# Minibinder design against an Activator of Hsp90 ATPase homologue 1/2-like protein

The target was the Activator of Hsp90 ATPase homologue 1/2-like C-terminal domain-containing protein from Alphaproteobacteria.

Target sequence: MTIAASIPAELIKLTIVREFDAPRALVWKMWTDPAHVAVWWAPEHFTTPVVQMDVRPGGAIHMVMRGPGGEDHPFDGRFIALDEPERLVTRTWVNHPDGSIWFEVEQTITFEEVEGRTIQRLDAVVLSADETAIGPLSGMKAGWTGSLNKLEARIMSVRGGD

Starting binder sequence: SYTVEFRLFEVEDENTGEEVEVLVVIKKDSDGNIIFKDVAIMDDFPGSKKPRIISETDDRVVVELELSDGTVYRITLYFEDKELVSVSVRRL

Here is the predicted structure of the unmutated complex.
Amino acid sequence: MTIAASIPAELIKLTIVREFDAPRALVWKMWTDPAHVAVWWAPEHFTTPVVQMDVRPGGAIHMVMRGPGGEDHPFDGRFIALDEPERLVTRTWVNHPDGSIWFEVEQTITFEEVEGRTIQRLDAVVLSADETAIGPLSGMKAGWTGSLNKLEARIMSVRGGD
Amino acid sequence: SYTVEFRLFEVEDENTGEEVEVLVVIKKDSDGNIIFKDVAIMDDFPGSKKPRIISETDDRVVVELELSDGTVYRITLYFEDKELVSVSVRRL
């Protein structure tokens, strides 16, 4: 049995702002189309062999990320809000093998279009974590930064191949 | 029976002067005694190796922590009156 940790919200709250050379409808598609999500979601050197998304409020998310050593990292989630094309809210969590929660995070992503470019804001808040989640929590910003670099590359690839 | 707490410290590295964020996991027993559990340097991906405890006394815990890029830090945790009050960091 895992003891729930006390985590002050201001200690583990992440904000990342990115600007993409694309209209926000395209950036929205990158977040909501499983074929695109599968390309960019995992941090650098990871892949996402499984992406299952029911893209609607309350819809389920199931993904598997695969590390460079071939290790699989499944996680689950749910869409909380989809205000297309301006705001996406998801809640994601990872379980221990015994079914208890390892950690749970809520992401709010907003998109503002300015002169044909998208300003994307990602706010991530850790909702719960047990004592062994120090690695995921401490690495979350670097992990998201790597994923968002892949998102930028995907956006450029899609625009260039049109 | 324990409770668990994550604590975040922003400190200046004693050797380099760089700002470093240190995340610490502590446990508190029902009597309020604090037990060090784990430590990491923020923004290291995919993550540091397990910290190596160099020494542990009633008022100090000293660890060495190797990051993903091989950088090694000495981290000292200072305890006063059953509380983690400060952290120091030194790149080795």

All structures and binding effects described here were inferred by computation, not observed in experiments.

## The binder's sheet and adjoining loop

Step 1 introduced F6I in the binder's first strand. The phenylalanine had rested against target A5, I7, D130, I134 and L137, with a backbone hydrogen bond to target S6. The calculation strongly disfavored the mutation. Isoleucine retained only target I7, and both positions 4 and 6 lost their backbone bonds to target S6. A shorter, branched side chain probably could not reach across this largely hydrophobic patch.

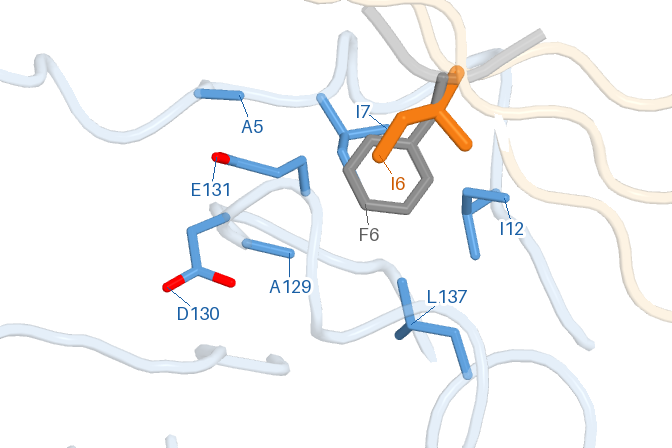
F6I near target I7, D130 and L137, with the old side chain gray, the new one orange and target residues blue. The close-ups each come from a single predicted structure, whose polar contacts are dashed; the text counts only contacts that most of the models share.

Step 2 combined E5Q, A40F and F45I. Binder E5 had grazed target S6, A40 lay against target I134, and the loop residue F45 met target P43, F46, A142 and G143. This set was heavily disfavored, and no reliable complex emerged. Crowding at position 40 or loss of the ring at 45 could each have been responsible.

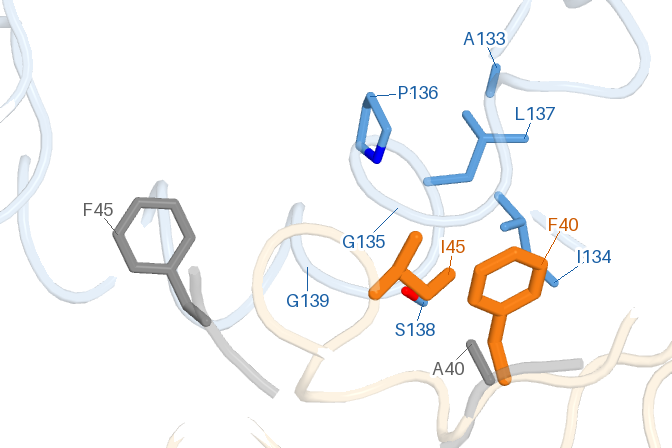
F45I and A40F, overlaid on the earlier pose, near target I134, G135 and P136.

Step 3 made D44E in the binder loop, where aspartate had only brushed target S138 and G139. The calculation favored it, and the variant became the current lead. Glutamate kept the charge with a longer reach, but made just a faint contact with target A142, too little to explain the gain.

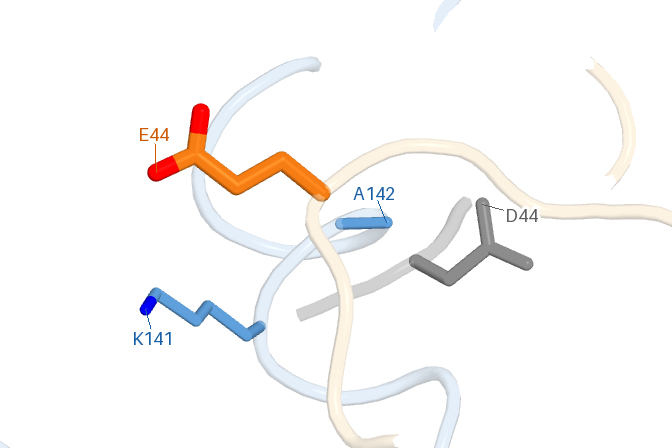
D44E near target K141 and A142, with the old binder overlaid on the new pose.

Step 4 brought together K27R, D38N and E44D. Binder K27 had formed a salt bridge with target E131, D38 touched target I134, and E44 skimmed target A142. The combination was disfavored. Arginine kept the bridge and asparagine still met I134, but binder F36 lost contact with E131. Reversing the previous gain at position 44 plausibly contributed.

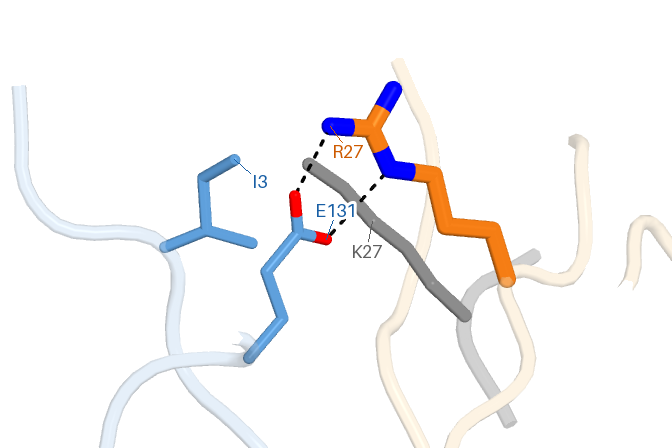
K27R beside target I3 and E131.

In step 5, the mutations were Y2V and L23K. Binder Y2 had contacted target I3, while L23, in the second strand, sat against I134, L137 and S138 of the target helix. The pair was strongly disfavored and could not be placed with confidence. Burying a charge against hydrophobic residues was a likely cost, although the loss of the tyrosine may also have mattered.

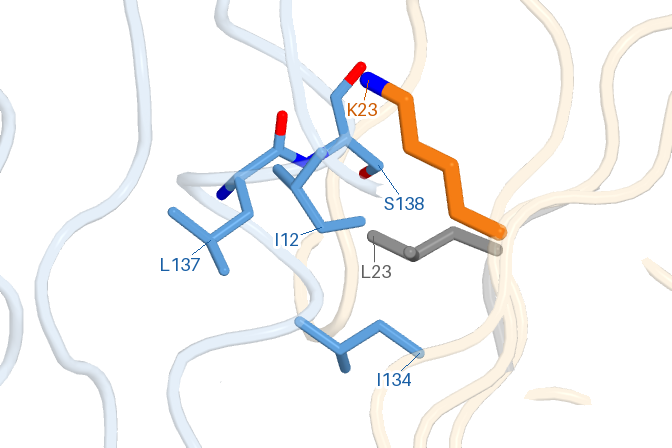
L23K, overlaid on the earlier pose, near target I12, I134, L137 and S138.

## The strands along the target helix

Step 6 paired F6M with V24G. In the current lead, binder F6 touched target I7, I12, A129, D130, I134 and L137, while V24 had only a marginal contact with I134. The calculation was essentially indifferent, so the lead stayed. Methionine held on to target I12, I134 and L137, and binder E21 gained a salt bridge with target K141. A long, flexible hydrophobic side chain apparently reached the helix where isoleucine had not, though V24G complicated the comparison.

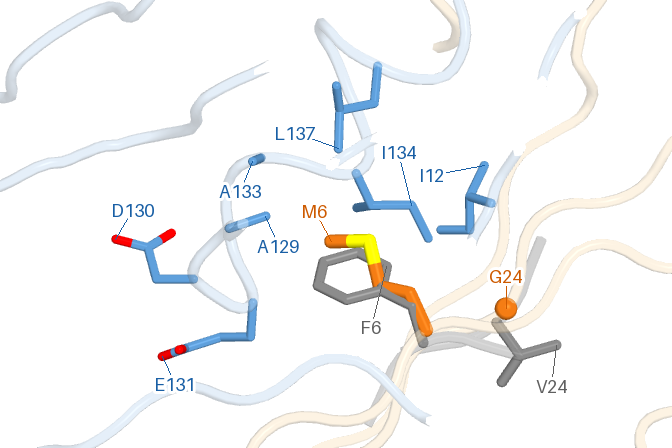
F6M and V24G near target I12, I134 and L137.

Step 7 tried F9L and F36Y. Binder F9 had no consistent contact with the target, and F36, in the third strand, leaned on target E131. Favored by the calculation, this pair entered the current lead. Tyrosine stayed against E131 and leucine remained uninvolved. Elsewhere, binder E21 bridged to target K141 and the backbone of binder S48 hydrogen-bonded to target S138, while binder V4 lost target A5. A more polar ring might have suited the nearby glutamate, but neither mutation was tested alone.

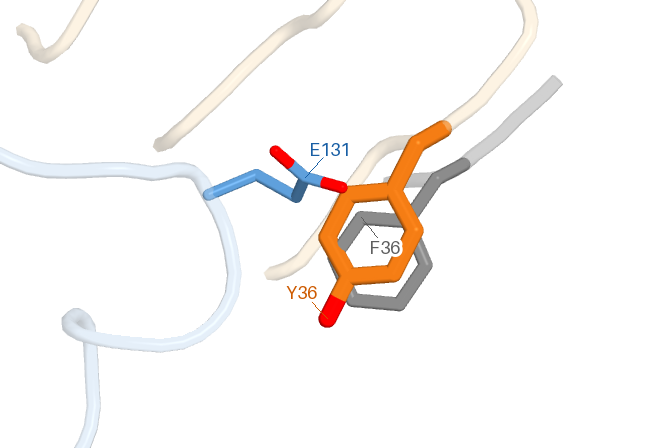
F36Y beside target E131.

Step 8 applied V25I and Y36F. Binder V25 had touched target E131 and I134, and Y36 had touched E131. These conservative mutations were strongly disfavored. Both new residues kept those contacts, but binder F6 lost target I134. The extra methyl group at position 25 may have pushed the helix away from F6, with removal of the tyrosine hydroxyl another possible cost.

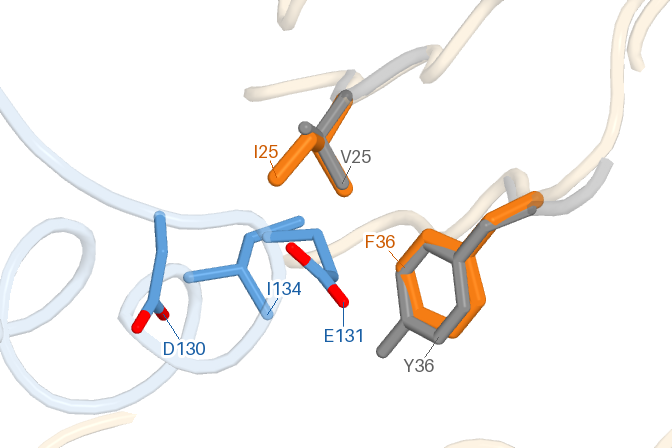
V25I and Y36F near target D130, E131 and I134.

Step 9 made E21R and L23Y in the second strand. Binder E21 had been paired with target K141, and L23 nestled among target I12, I134, L137 and S138. The calculation weighed heavily against the variant and yielded no dependable binding mode. Arginine could have turned attraction to K141 into repulsion, and tyrosine may have been too bulky for the leucine's site.

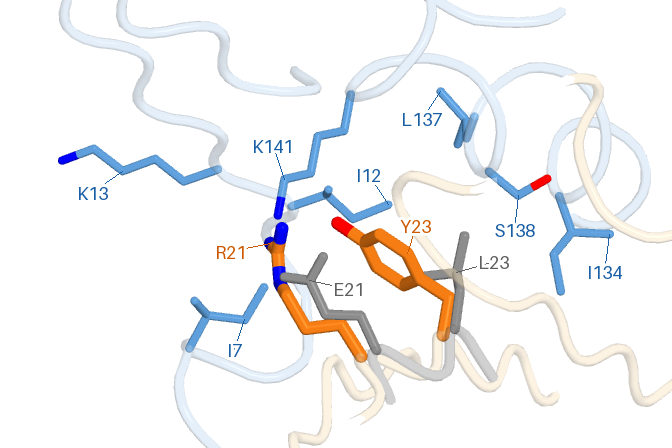
L23Y and E21R, overlaid on the earlier pose, near target I12, I134, L137 and K141.

## The binder's first strand and its surroundings

Step 10 combined V4A, L8W and V63A. Binder V4 had rested on target E131, L8 only grazed target I7, and V63 had no stable target contact. The set was favored and became the current lead, with a shifted pose. The tryptophan lay against target I12 and L14, and its backbone hydrogen-bonded to target E10. A4 still touched E131. Binder S1 gained a backbone bond with target L127, while binder Y2 met target L11 and bonded to the backbone of I12. The broad indole ring plausibly covered hydrophobic surface that leucine had missed, though all three mutations could have contributed.

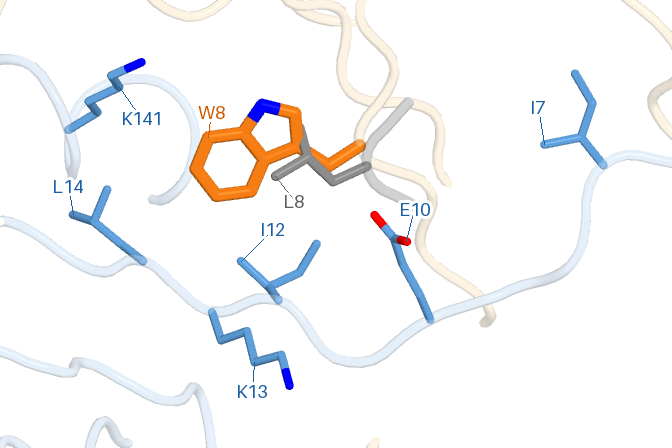
L8W near target E10, I12 and L14.

Step 11 introduced E5K, I41M and L84W. Binder E5 had contacted target A9, I41 brushed target S138, and L84, in the seventh strand, held target I7 through packing and a backbone hydrogen bond. The calculation disfavored the trio. K5 and M41 made only faint contacts, and W84 made no lasting one. Binder L9 also lost target I7, and binder Y2 lost target L127. The larger residue at 84 may have dislodged the target's N-terminal stretch.

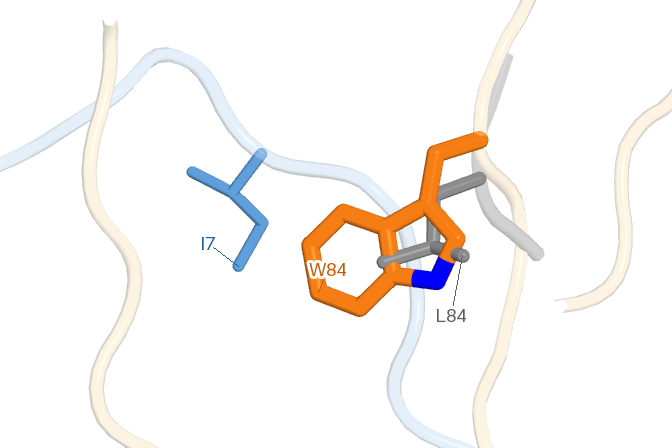
L84W beside target I7.

Step 12 tested W8L, M42Y and D43S. Binder W8 had engaged target E10, I12 and L14, M42 touched target S138, and D43 shared a backbone bond with that serine. The result was strongly disfavored. Y42 spread over target I12, L137, S138 and K141, but S43 lost the backbone bond and L8 merely skimmed target I7. Binder R7 and L9 lost interactions with I7, and Y2 parted from target L127. These losses apparently outweighed the tyrosine's wider reach.

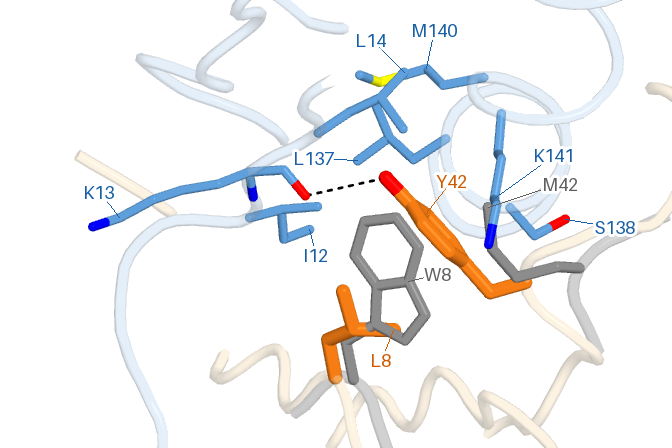
M42Y and W8L near target I12, L14, L137 and K141.

Step 13 joined R7M with M42Q. Binder R7 had lain along target I7, P8 and A9 and hydrogen-bonded to the I7 backbone, while M42 met target S138. Again the calculation strongly disfavored the variant. Q42 bonded to the backbone of target L137, M140 and K141, but M7 touched only target I12. Binder Y2 lost target L11 and its bond to I12, and binder T3 lost its backbone bond with target A129. The new bonds at the helix seemingly could not offset a loosened binder N-terminus.

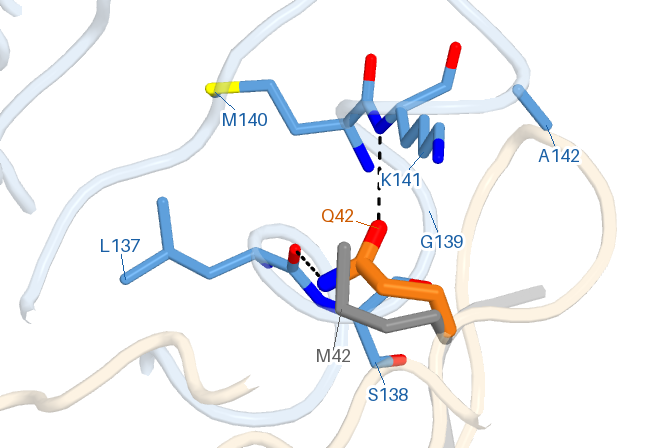
M42Q near target L137, S138, M140 and K141.

Step 14 made W8I alone, replacing the residue that covered target I12 and L14 and bonded to E10. It was disfavored. Isoleucine scarcely reached I12, and binder Y2, R7 and L9 lost the same interactions as in step 12. This isolated comparison suggested that hydrophobicity was not enough, and that the large ring helped hold neighboring residues in place.

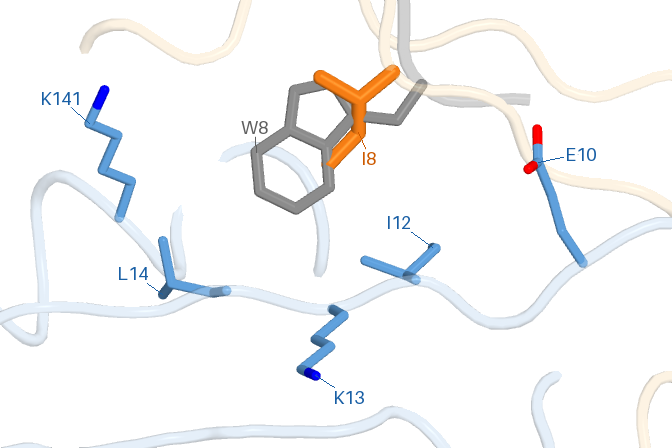
W8I near target E10, I12 and L14.

Step 15 put W8R at the same site beside target E10, I12 and L14. The calculation strongly disfavored it and left the binder without a convincing placement. Arginine had length and a charge complementary to E10, but probably could not replace a broad ring on a hydrophobic patch.

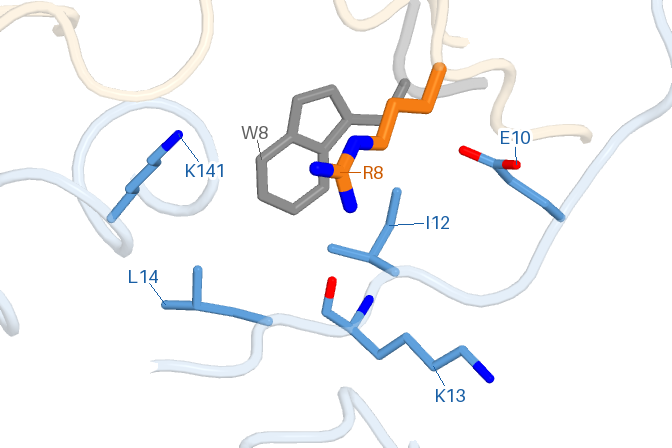
W8R, overlaid on the earlier pose, near target E10, I12 and L14.

## The helix and its flanks

Step 16 made K27L, where the binder's lysine had both lain against target E131 and formed a salt bridge with it. The mutation was disfavored. Leucine kept the contact without the bridge, and the pose moved. Binder F6 gained target I7, but S1 lost its bond with target L127 and Y2 lost its hold on target L11 and I12. The charge pair probably helped orient the binder, although arginine's bridge had not rescued the combination in step 4.

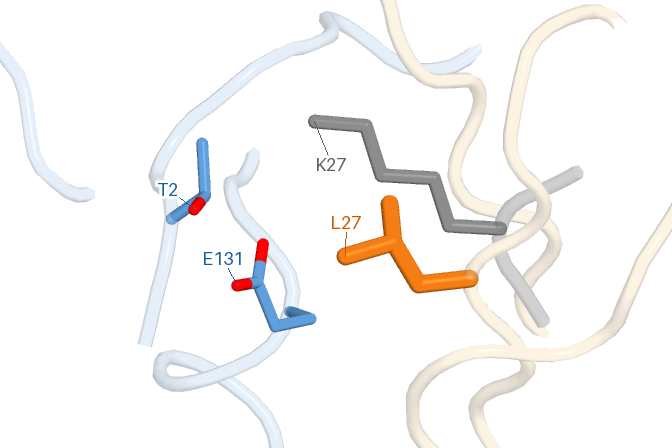
K27L near target T2 and E131.

Step 17 paired P46E with E83I. Binder P46 had lightly touched target F46, G135, P136 and G139, and E83 lay against target S6. The calculation disfavored the pair. E46 rested on target F46, I83 kept S6, and binder Y2 traded contact with target L127 for I12. Binder F45 lost target M65, and S48 lost its backbone bond to target S138. Removing the rigid proline may have relaxed the loop that presented both residues.

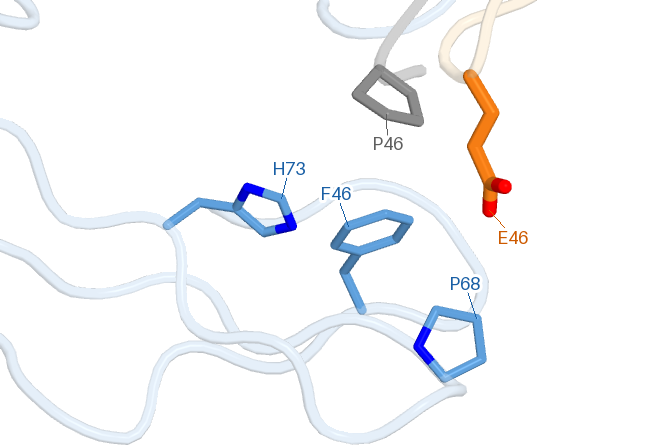
P46E near target F46, P68 and H73.

Step 18 combined L23V, A40I and D43Y. Binder L23 had met target I134, L137 and S138, A40 sat against I134, and D43 was bonded through its backbone to S138. This variant was strongly disfavored, with no trustworthy arrangement of the complex. Shortening position 23 while enlarging 40 may have spoiled the fit around I134, and tyrosine could have disturbed the loop.

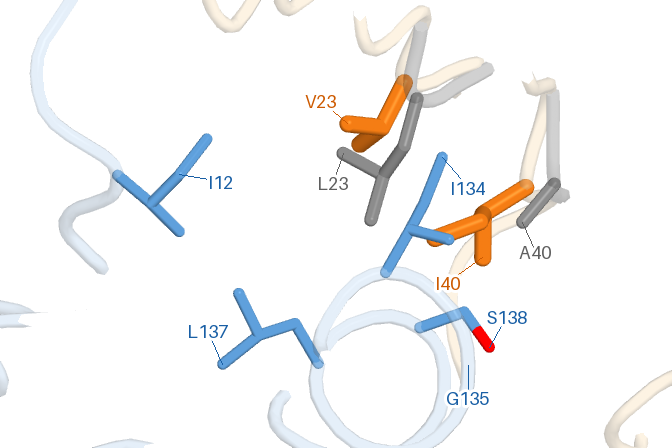
L23V and A40I, overlaid on the earlier pose, near target I134, L137 and S138.

## The overall design

The best design came from step 10 and carried V4A, L8W, F9L, F36Y, D44E and V63A. The calculation strongly favored it over the start and modelled its interface with confidence.

Final binder sequence: SYTAEFRWLEVEDENTGEEVEVLVVIKKDSDGNIIYKDVAIMDEFPGSKKPRIISETDDRVVAELELSDGTVYRITLYFEDKELVSVSVRRL

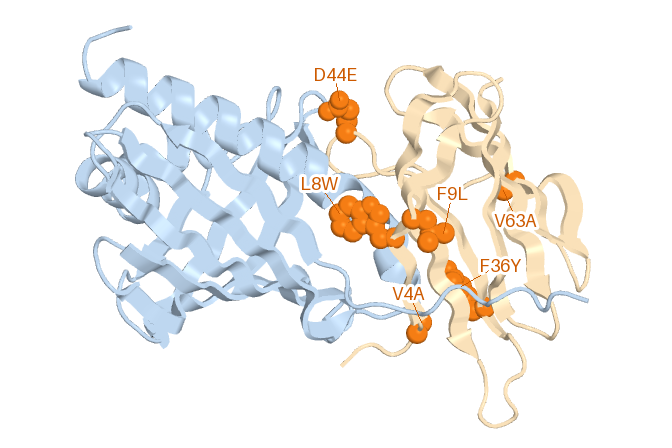
The final complex, with the target pale blue, the binder pale orange and side chains that differ from the start as orange spheres.

## What the predictions favor for this target

The predictions favored a close hydrophobic fit around target I134 and L137, supplied by binder F6, L23, V25 and A40. Position 6 appeared to need reach, with methionine tolerated in one combination and isoleucine strongly disfavored. Every variant that altered 23, 25 or 40 fared much worse, though each carried other mutations.

Beside target I12 and L14, the calculation preferred tryptophan at binder position 8 to isoleucine or arginine. In the final model, binder S1, Y2 and T3 ran along target V126 to A129, while R7, L9 and L84 held target I7. Variants that weakened these contacts were repeatedly disfavored.

Around the helix, the favored design paired binder K27 with target E131 and binder E21 with target K141, and placed Y36 against E131. Its loop offered backbone bonds from D43 and S48 to target S138, glutamate at 44, and the F45 ring against target P43, F46 and M65, next to the binder's P46.

The predictions argued against charges on the hydrophobic patches, extra bulk near target I134, removal of the charge pairs, and new local contacts gained at the expense of the binder's N-terminal ones.